# Side-chain swaps in a minibinder against a Pedobacter receiver domain

The target is a Pedobacter protein containing a response regulator receiver domain. Its site combines helical surfaces with neighbouring loops, and a 67-residue minibinder faced it mainly through the binder's second helix.

Target sequence: MIAEKKTNKFRLSRILAVEDDKDLAEIIQEVFDQSGYQSLILRRSEDIIDQMFDFKPDLVLLDYLLPGINGGELCGQIKRHQAFSKIPVIIYSAYPKVLTSLGDYGCDLFLPKPFDLDELAKHIETLLLKKEHSTLLH

Starting binder: SFAREIAEVDRIGDQPLSPWERIKYKYMVYSLLKMVAEWEELGGISPELRREILAYQDRFKAALNAQ

Structure prediction before any mutation:
């Protein structure tokens, strides 16, 4: 059982998530911990750019339906900001029809709930690999 | 009917699970409870099915707590 992944290239990667459901947030925290990521999970965010500067995430994971500012708008804030526009953003939601009617927020991946946790873990690794290539422009 | 989901929860509750399997089990139970709550909120289920779903709800919670 070498699944603890001491050789996981992305173990020190930092993930910021916004999820207002306490039970799902706890499950997502366990996914990040088991995968070896450093993470910060917020229940809501009003100015995610402040958290981007403070935490410096390599990837952002957003529930669409949040109190206050929704995940689509938070994604838009990240993608419009010159310093963070290349940070990969995943949005997930139980309401796919609403997302298609609200247009394109520029996220790198959209996942309908319920999603497969093995597939989520794989998508995070794939997007971190793409992000690593892009950030070398700095 | 939730008979397959109930049987899987009962089966898992008796077996040792890896850390990753425990997380997936928690997510499966969370997802089923959310689906039941959404069906109830929409009011689109028959009274028979509603009673069946409510009867299984506490069983799911008990199985999760037994882990």
């Amino acid at each position: 059982m070498i699944a603890e992944k001491k050789t996981n290239k992305f173990r020190l990667s930092r993930i910021l998530a916004v999820e207002d459901d306490k039970d799902l947030a706890e499950i997502i925290q366990e996914v990040f911990d088991q995968s070896g990521y450093q993470s910060l999970i917020l229940r809501r965010s009003e100015d995610i750019i402040d958290q981007m500067f403070d935490f410096k995430p390599d990837l952002v994971l957003l529930d669409y339906l949040l109190p206050g500012i929704n995940g689509g708008e938070l994604c838009g804030q990240i993608k419009r900001h010159q310093a963070f526009s290349k940070i990969p953003v995943i949005i997930y939601s139980a309401y796919p029809k609403v997302l298609t009617s609200l247009g394109d927020y520029g996220c790198d991946l959209f996942l309908p709930k319920p999603f497969d946790l093995d597939e989520l873990a794989k998508h995070i690794e794939t997007l971190l690999l793409k992000k690593e290539h892009s950030t070398l422009l700095h | 009917s939730f008979a397959r989901e109930i049987a899987e929860v009962d089966r898992i509750g008796d077996q040792p699970l890896s850390p990753w399997e425990r997380i997936k089990y928690k997510y499966m139970v969370y997802s089923l409870l959310k689906m039941v709550a959404e069906w109830e909120e929409l009011g689109g289920i028959s009274p028979e099915l509603r009673r069946e779903i409510l009867a299984y709800q506490d069983r799911f919670k008990a199985a999760l707590n037994a882990q």

Every structure and binding effect described here was computed, not measured in an experiment. Each variant was built from the current lead, the best design up to that point, and compared with it.

## 1. W20R and K34R

Binder W20, in helix 2, lay against target V31, Q34 and L117 and hydrogen-bonded to target D118. Binder K34, further along the helix, formed a salt bridge with target D21. The variant brought no predicted gain or loss and was set aside.

R20 leaned toward target M1 and I2, while R34 found no lasting partner. The new contacts may have offset those lost.

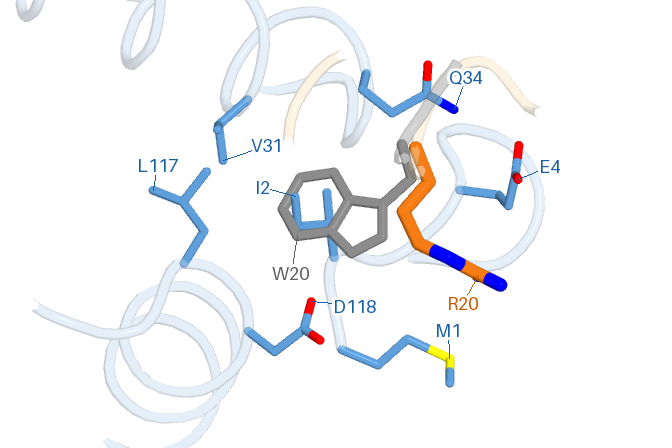
W20R with target M1, I2, V31, Q34, L117 and D118, showing the old side chain in gray, the new in orange and target residues in blue. In every panel, a dashed line is a polar contact in that particular model; the text goes by what most predictions agree on, which may be fewer bonds.

## 2. A63F

Binder A63, in helix 3, had no stable contact with the target. The computed effect on binding was neutral, and the lead stayed. The added ring found no partner either.

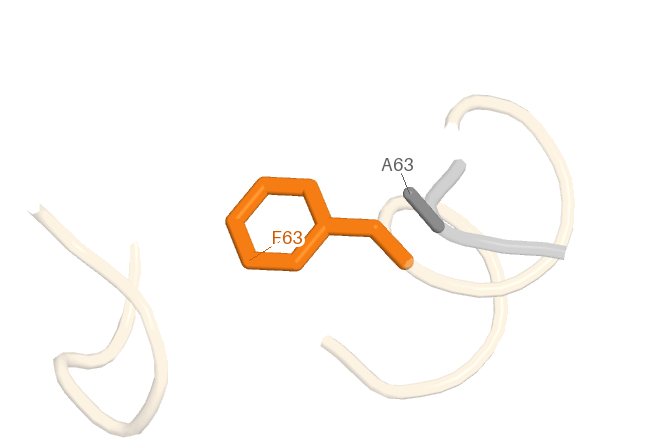
A63F, with the old binder overlaid on the new pose and no target residue nearby.

## 3. A37R

Binder A37 belonged to helix 2 but did not engage the target. With arginine there, the binder was predicted to bind about the same, so alanine remained. Even this long side chain formed no lasting contact.

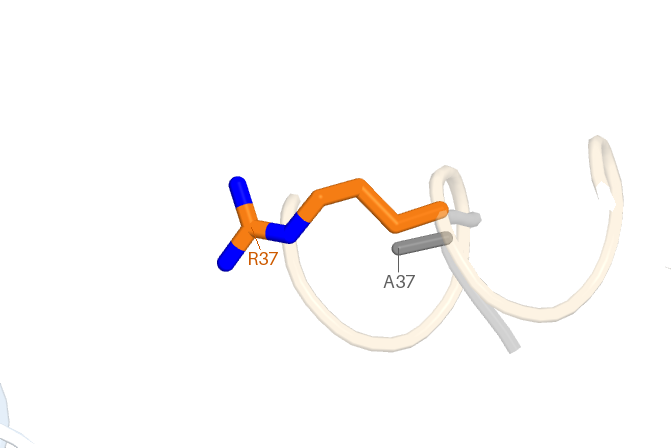
A37R, with no target residue close enough to draw.

## 4. P19W, Y27R, Y30P and K34E

Binder P19 grazed target Q34, and K34 paired with target D21. Binder Y27 nestled among target L24, I27, P114, F115 and L117, hydrogen-bonding to the F115 backbone. Binder Y30 covered target D21, D23, L24 and I27, hydrogen-bonding to D21. Introducing these swaps lowered predicted binding sharply, and they were discarded.

No reliable pose emerged. Plausible causes included burying a charge, breaking the helix with proline and placing glutamate opposite an aspartate.

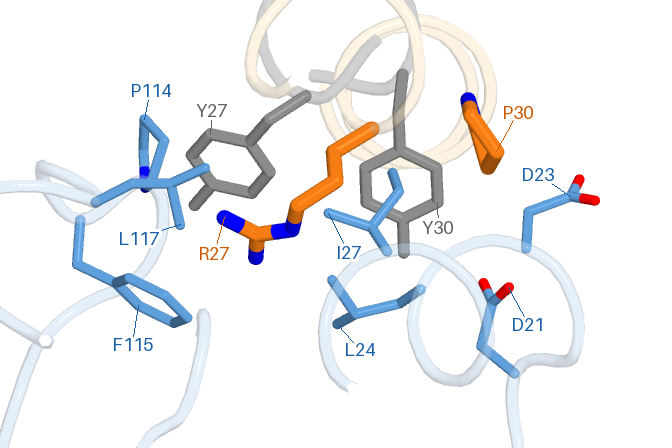
Y27R and Y30P overlaid on the earlier pose, with target D21, D23, L24, I27, P114, F115 and L117.

## 5. K24W and K34F

Binder K24 rested on target L117 and formed a salt bridge with target D118, while K34 paired with target D21. The swaps weakened the modelled association and were dropped.

W24 only brushed target I2, and F34 settled against target A94, K113 and P114. Binder W20 and Y30 lost their hydrogen bonds to target D118 and D21. The new aromatic contacts apparently could not replace so much polar pairing.

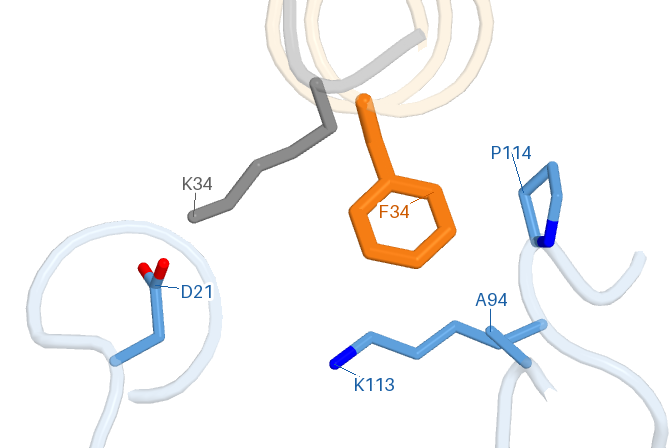
K34F with target D21, A94, K113 and P114.

## 6. D14Q and E21G

Neither binder D14, in helix 1, nor binder E21, in helix 2, engaged the target. The change helped predicted binding and became the current lead.

Both positions stayed out of contact, while binder I23 and K26 lost packing against target V31 and E30, respectively. The contacts did not explain the gain, although shedding two negative charges might suit this acidic site.

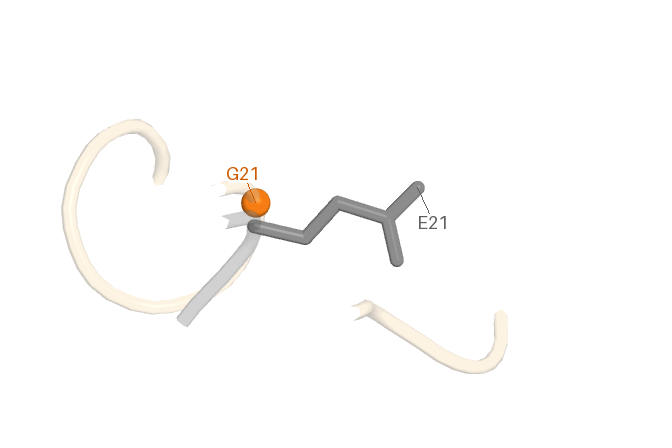
E21G, with no target residue nearby.

## 7. V29H

Binder V29, in helix 2, made no lasting target contact. The V29H variant was a keeper, predicted to bind better, and took the lead.

H29 stayed off the target, but binder I23 and K26 recovered their lost packing, and W20 gained packing against target D118. The benefit was probably indirect, perhaps through how the helix sat.

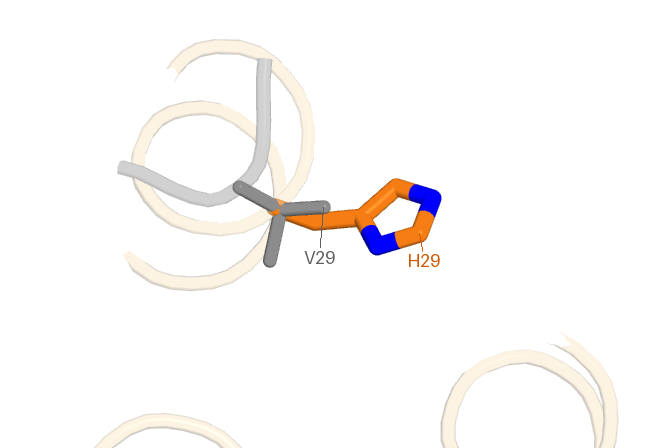
V29H, with no target residue within drawing range.

## 8. D10E

Binder D10 sat in helix 1, clear of the target. The modelled effect was neutral, so the lead stood. Glutamate preserved the charge and added no contact.

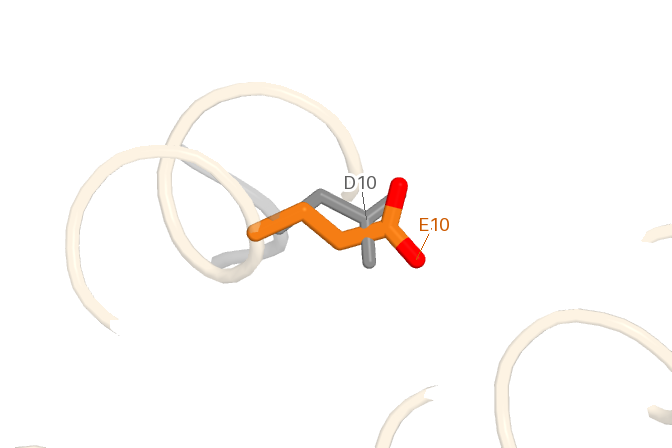
D10E, with no target residue nearby.

## 9. E48A

Binder E48, in helix 3, had no target partner. Alanine left the binder with much the same predicted binding and was not adopted. It too stayed out of contact, suggesting that removing an acid does not help at every position.

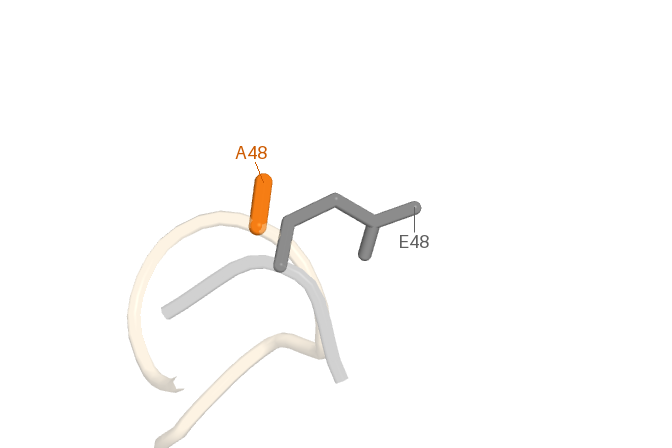
E48A, with no target residue close by.

## 10. A3D and E48A

Binder A3, in helix 1, lay outside the interface, as did E48. Introducing both swaps left computed binding intact, and the lead stayed. They effectively relocated a negative charge between positions that never engaged the target.

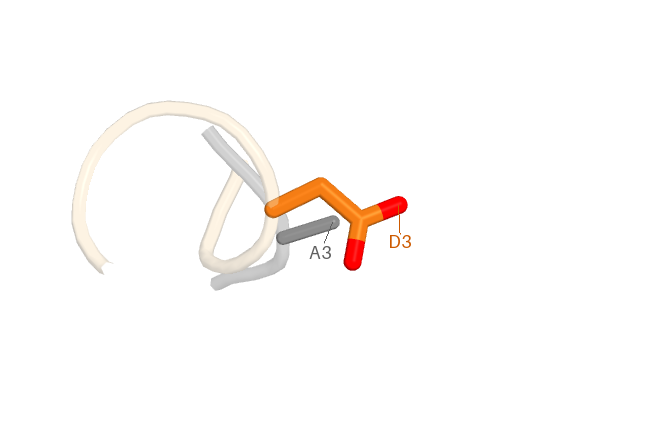
A3D, with no target residue within drawing range.

## 11. P19F and Y30L

Binder P19 skimmed target Q34, while Y30 spanned target D21, D23, L24 and I27. The pair greatly weakened the predicted association and was rejected.

The variant had no dependable pose. Leucine lacks tyrosine's broad ring and hydrogen-bonding hydroxyl, a likely cost, though P19F may also have contributed.

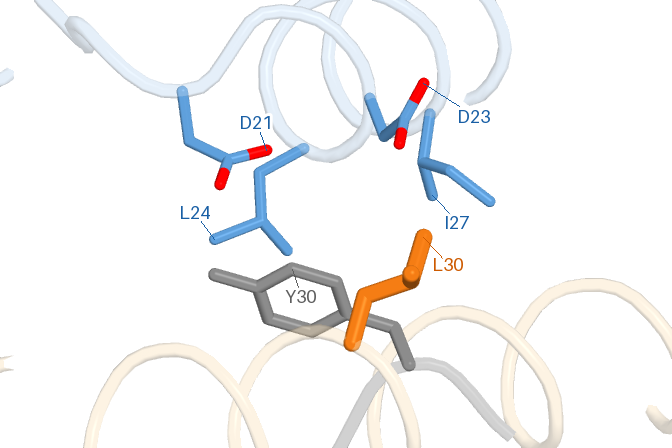
Y30L with target D21, D23, L24 and I27.

## 12. D10E, I45T, Q57Y and K61M

Binder D10 in helix 1, I45 in a loop, and Q57 and K61 in helix 3 all lacked target contacts. The change helped modelled binding, and all four swaps entered the lead.

None engaged the target directly, but binder Y56 gained contact with target P114, alongside Y27. Meanwhile, binder W20 lost packing against target D118 and A121, and I23 against target V31. Aromatic rings sit well against proline, which may explain the gain. No swap could be credited individually, and D10E alone had been neutral.

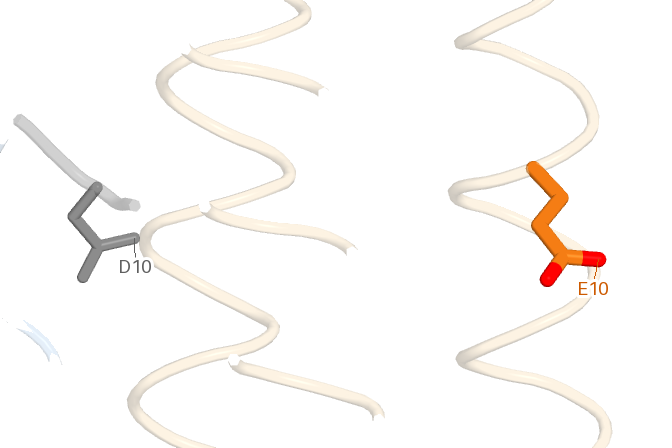
D10E, with the old binder overlaid on the new pose and no target residue nearby.

## 13. Y30I and S31E

Binder Y30 covered the patch around target D21, and its neighbour S31 grazed target P114. This variant was predicted to bind far worse and was dropped.

E31 rested against target P114, but I30 reached only target D23, and binder K26 lost packing against target E30. Isoleucine probably could not replace tyrosine's coverage and hydrogen bond, and the added acid may have compounded the loss.

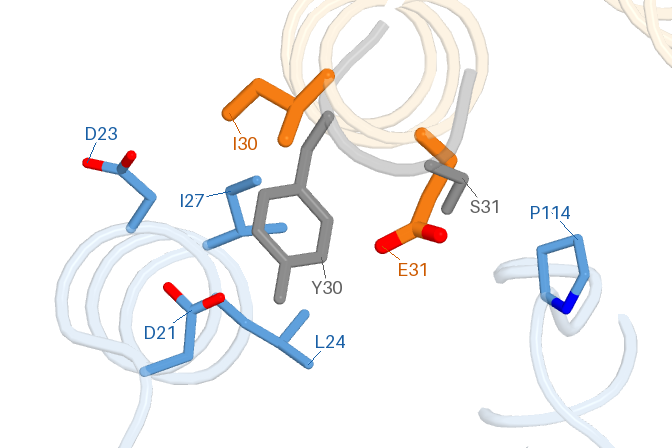
Y30I and S31E with target D21, D23, L24, I27 and P114.

## 14. E8I and E38R

Binder E8, in helix 1, and E38, in helix 2, had no stable target partners. The predicted effect was neutral, leaving the lead unchanged. Neither replacement made a lasting contact, and a more positive overall charge was evidently not enough.

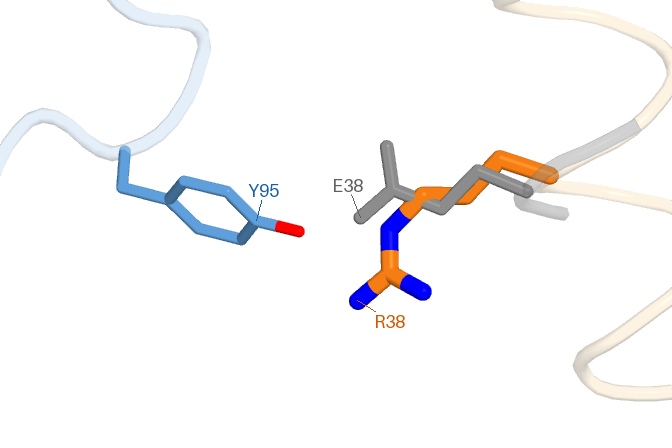
E38R with target Y95.

## 15. S18T, I23T, Y30S and S31G

Binder S18 occupied a loop off the interface, and I23 lay against target E30 and Q34. Binder Y30 hydrogen-bonded to target D21, and S31 brushed target P114. These swaps made the binder far worse in predicted binding and were discarded.

No trustworthy pose was found. Smaller side chains probably stripped away packing, while glycine may have loosened the helix.

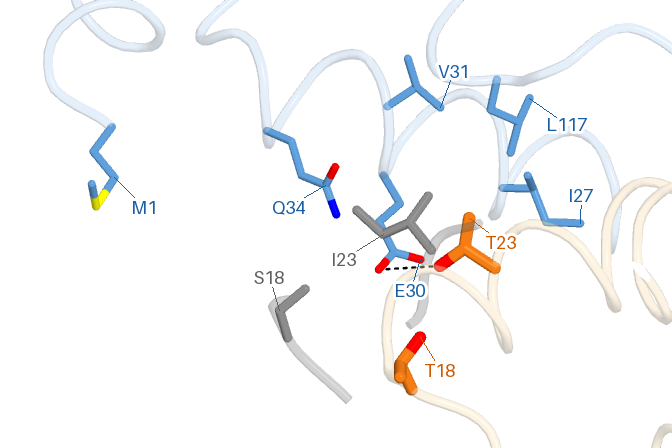
I23T and S18T with target M1, I27, E30, V31, Q34 and L117.

## 16. W20M, I23N, S31D and K34V

Binder W20 and I23 shared the surface around target Q34, S31 skimmed target P114, and K34 paired with target D21. Introducing the swaps lowered computed binding steeply, so the lead stood.

The pose was unresolved. Since variant 1 had tolerated replacing W20 and K34, suspicion fell partly on I23N and S31D, though neither was tested alone.

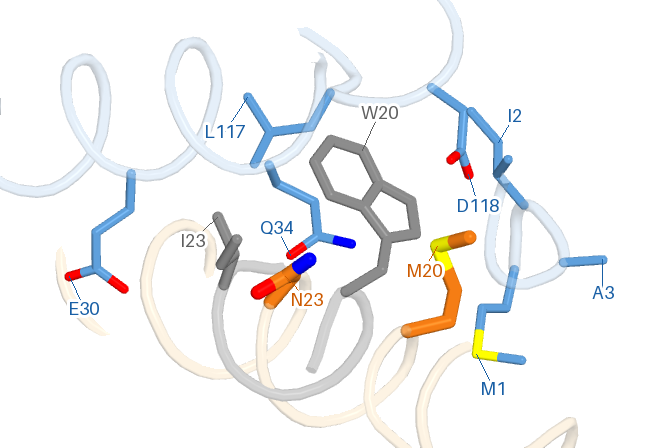
W20M and I23N overlaid on the earlier pose, with target E30, Q34, L117 and D118.

## 17. S18V, G21I, K34H and Y56F

Binder S18 and G21 lacked target contacts, K34 paired with target D21, and Y56 leaned on target P114. The set weakened the modelled association and was not kept.

V18 and I21 stayed clear of the target, and F56 preserved the proline contact. Mostly uncharged H34 only grazed target D21. That lost salt bridge may have contributed, although variant 1 had lost it without a net cost.

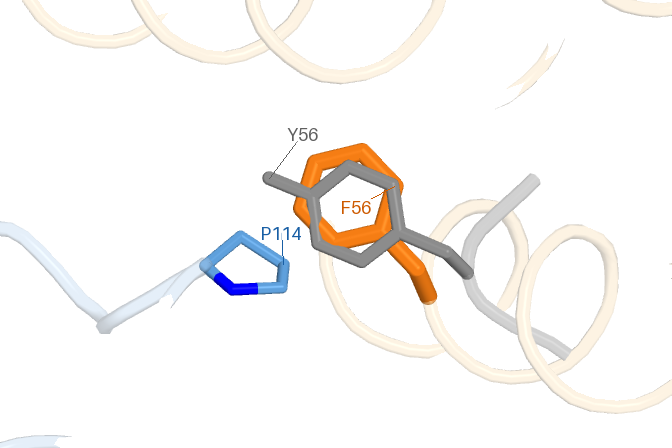
Y56F with target P114.

## 18. G21S, I23A, K24D and E38N

Binder G21 and E38 made no lasting contacts. Binder I23 met target E30 and Q34, while K24 engaged target L117 and D118. The change badly hurt predicted binding and was rejected.

No credible pose remained. Binder D24 would be expected to repel target D118, and alanine would offer less packing than isoleucine.

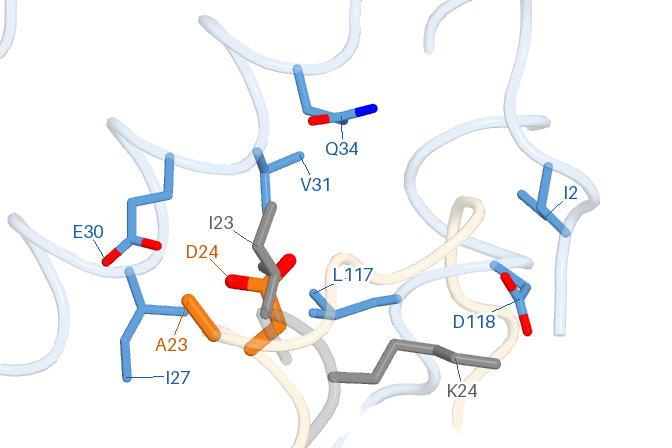
K24D and I23A overlaid on the earlier pose, with target E30, V31, Q34, L117 and D118.

## 19. K26E and Y27F

Binder K26 lay along target I27 and E30, forming a salt bridge with the latter. Binder Y27 filled the hydrophobic patch and hydrogen-bonded to the target F115 backbone. The variant was dropped, being predicted to bind far worse.

The pose shifted, and binder E38 gained a hydrogen bond to target Y95. E26 retained only target I27, while F27 lost target P114 and the backbone bond. Charge reversal and the missing hydroxyl could both have mattered.

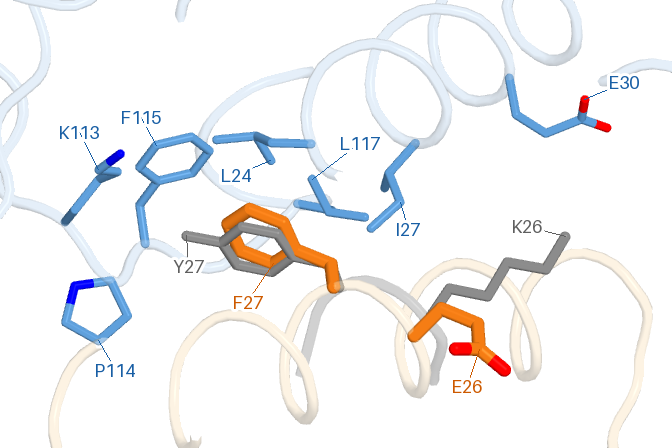
Y27F and K26E with target L24, I27, E30, P114, F115 and L117.

## What this target wants from a binder

Variant 12 was the best overall, carrying D10E, D14Q, E21G, V29H, I45T, Q57Y and K61M. It was predicted to bind far better than the start, with a confidently modelled interface.

Final binder: SFAREIAEVERIGQQPLSPWGRIKYKYMHYSLLKMVAEWEELGGTSPELRREILAYYDRFMAALNAQ

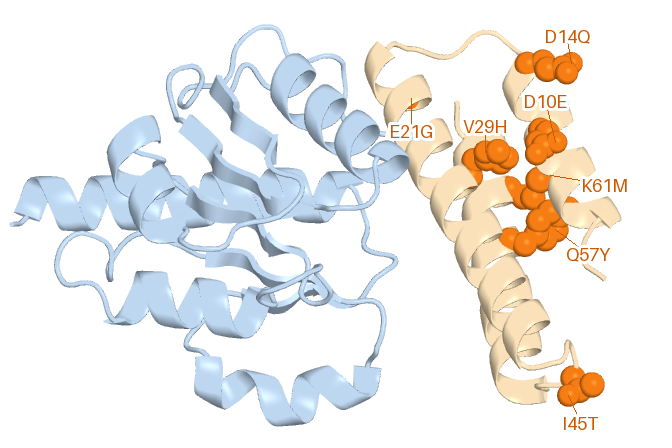
The final complex, with the target pale blue, the binder pale orange and changed side chains as orange spheres.

The predictions favored preserving the contact face of helix 2, with gains coming from swaps outside the interface. At its centre, they favored tyrosine at binder positions 27 and 30, with rings covering target L24 and I27 and hydrogen bonds reaching the target's F115 backbone and D21. Lysines at binder positions 24, 26 and 34 complemented target D118, E30 and D21, respectively.

Binder I23 supplied hydrophobic bulk against target E30 and Q34. Binder W20 covered target V31, Q34 and L117, although it and K34 tolerated joint replacement by arginine. Binder M35 and Y56 added nonpolar surface against target P114.

The predictions disfavored acids in place of the interface lysines or binder S31, smaller residues at binder position 23, and replacement of either central tyrosine. Those warnings all came from combined swaps, so each individual cost remained an inference.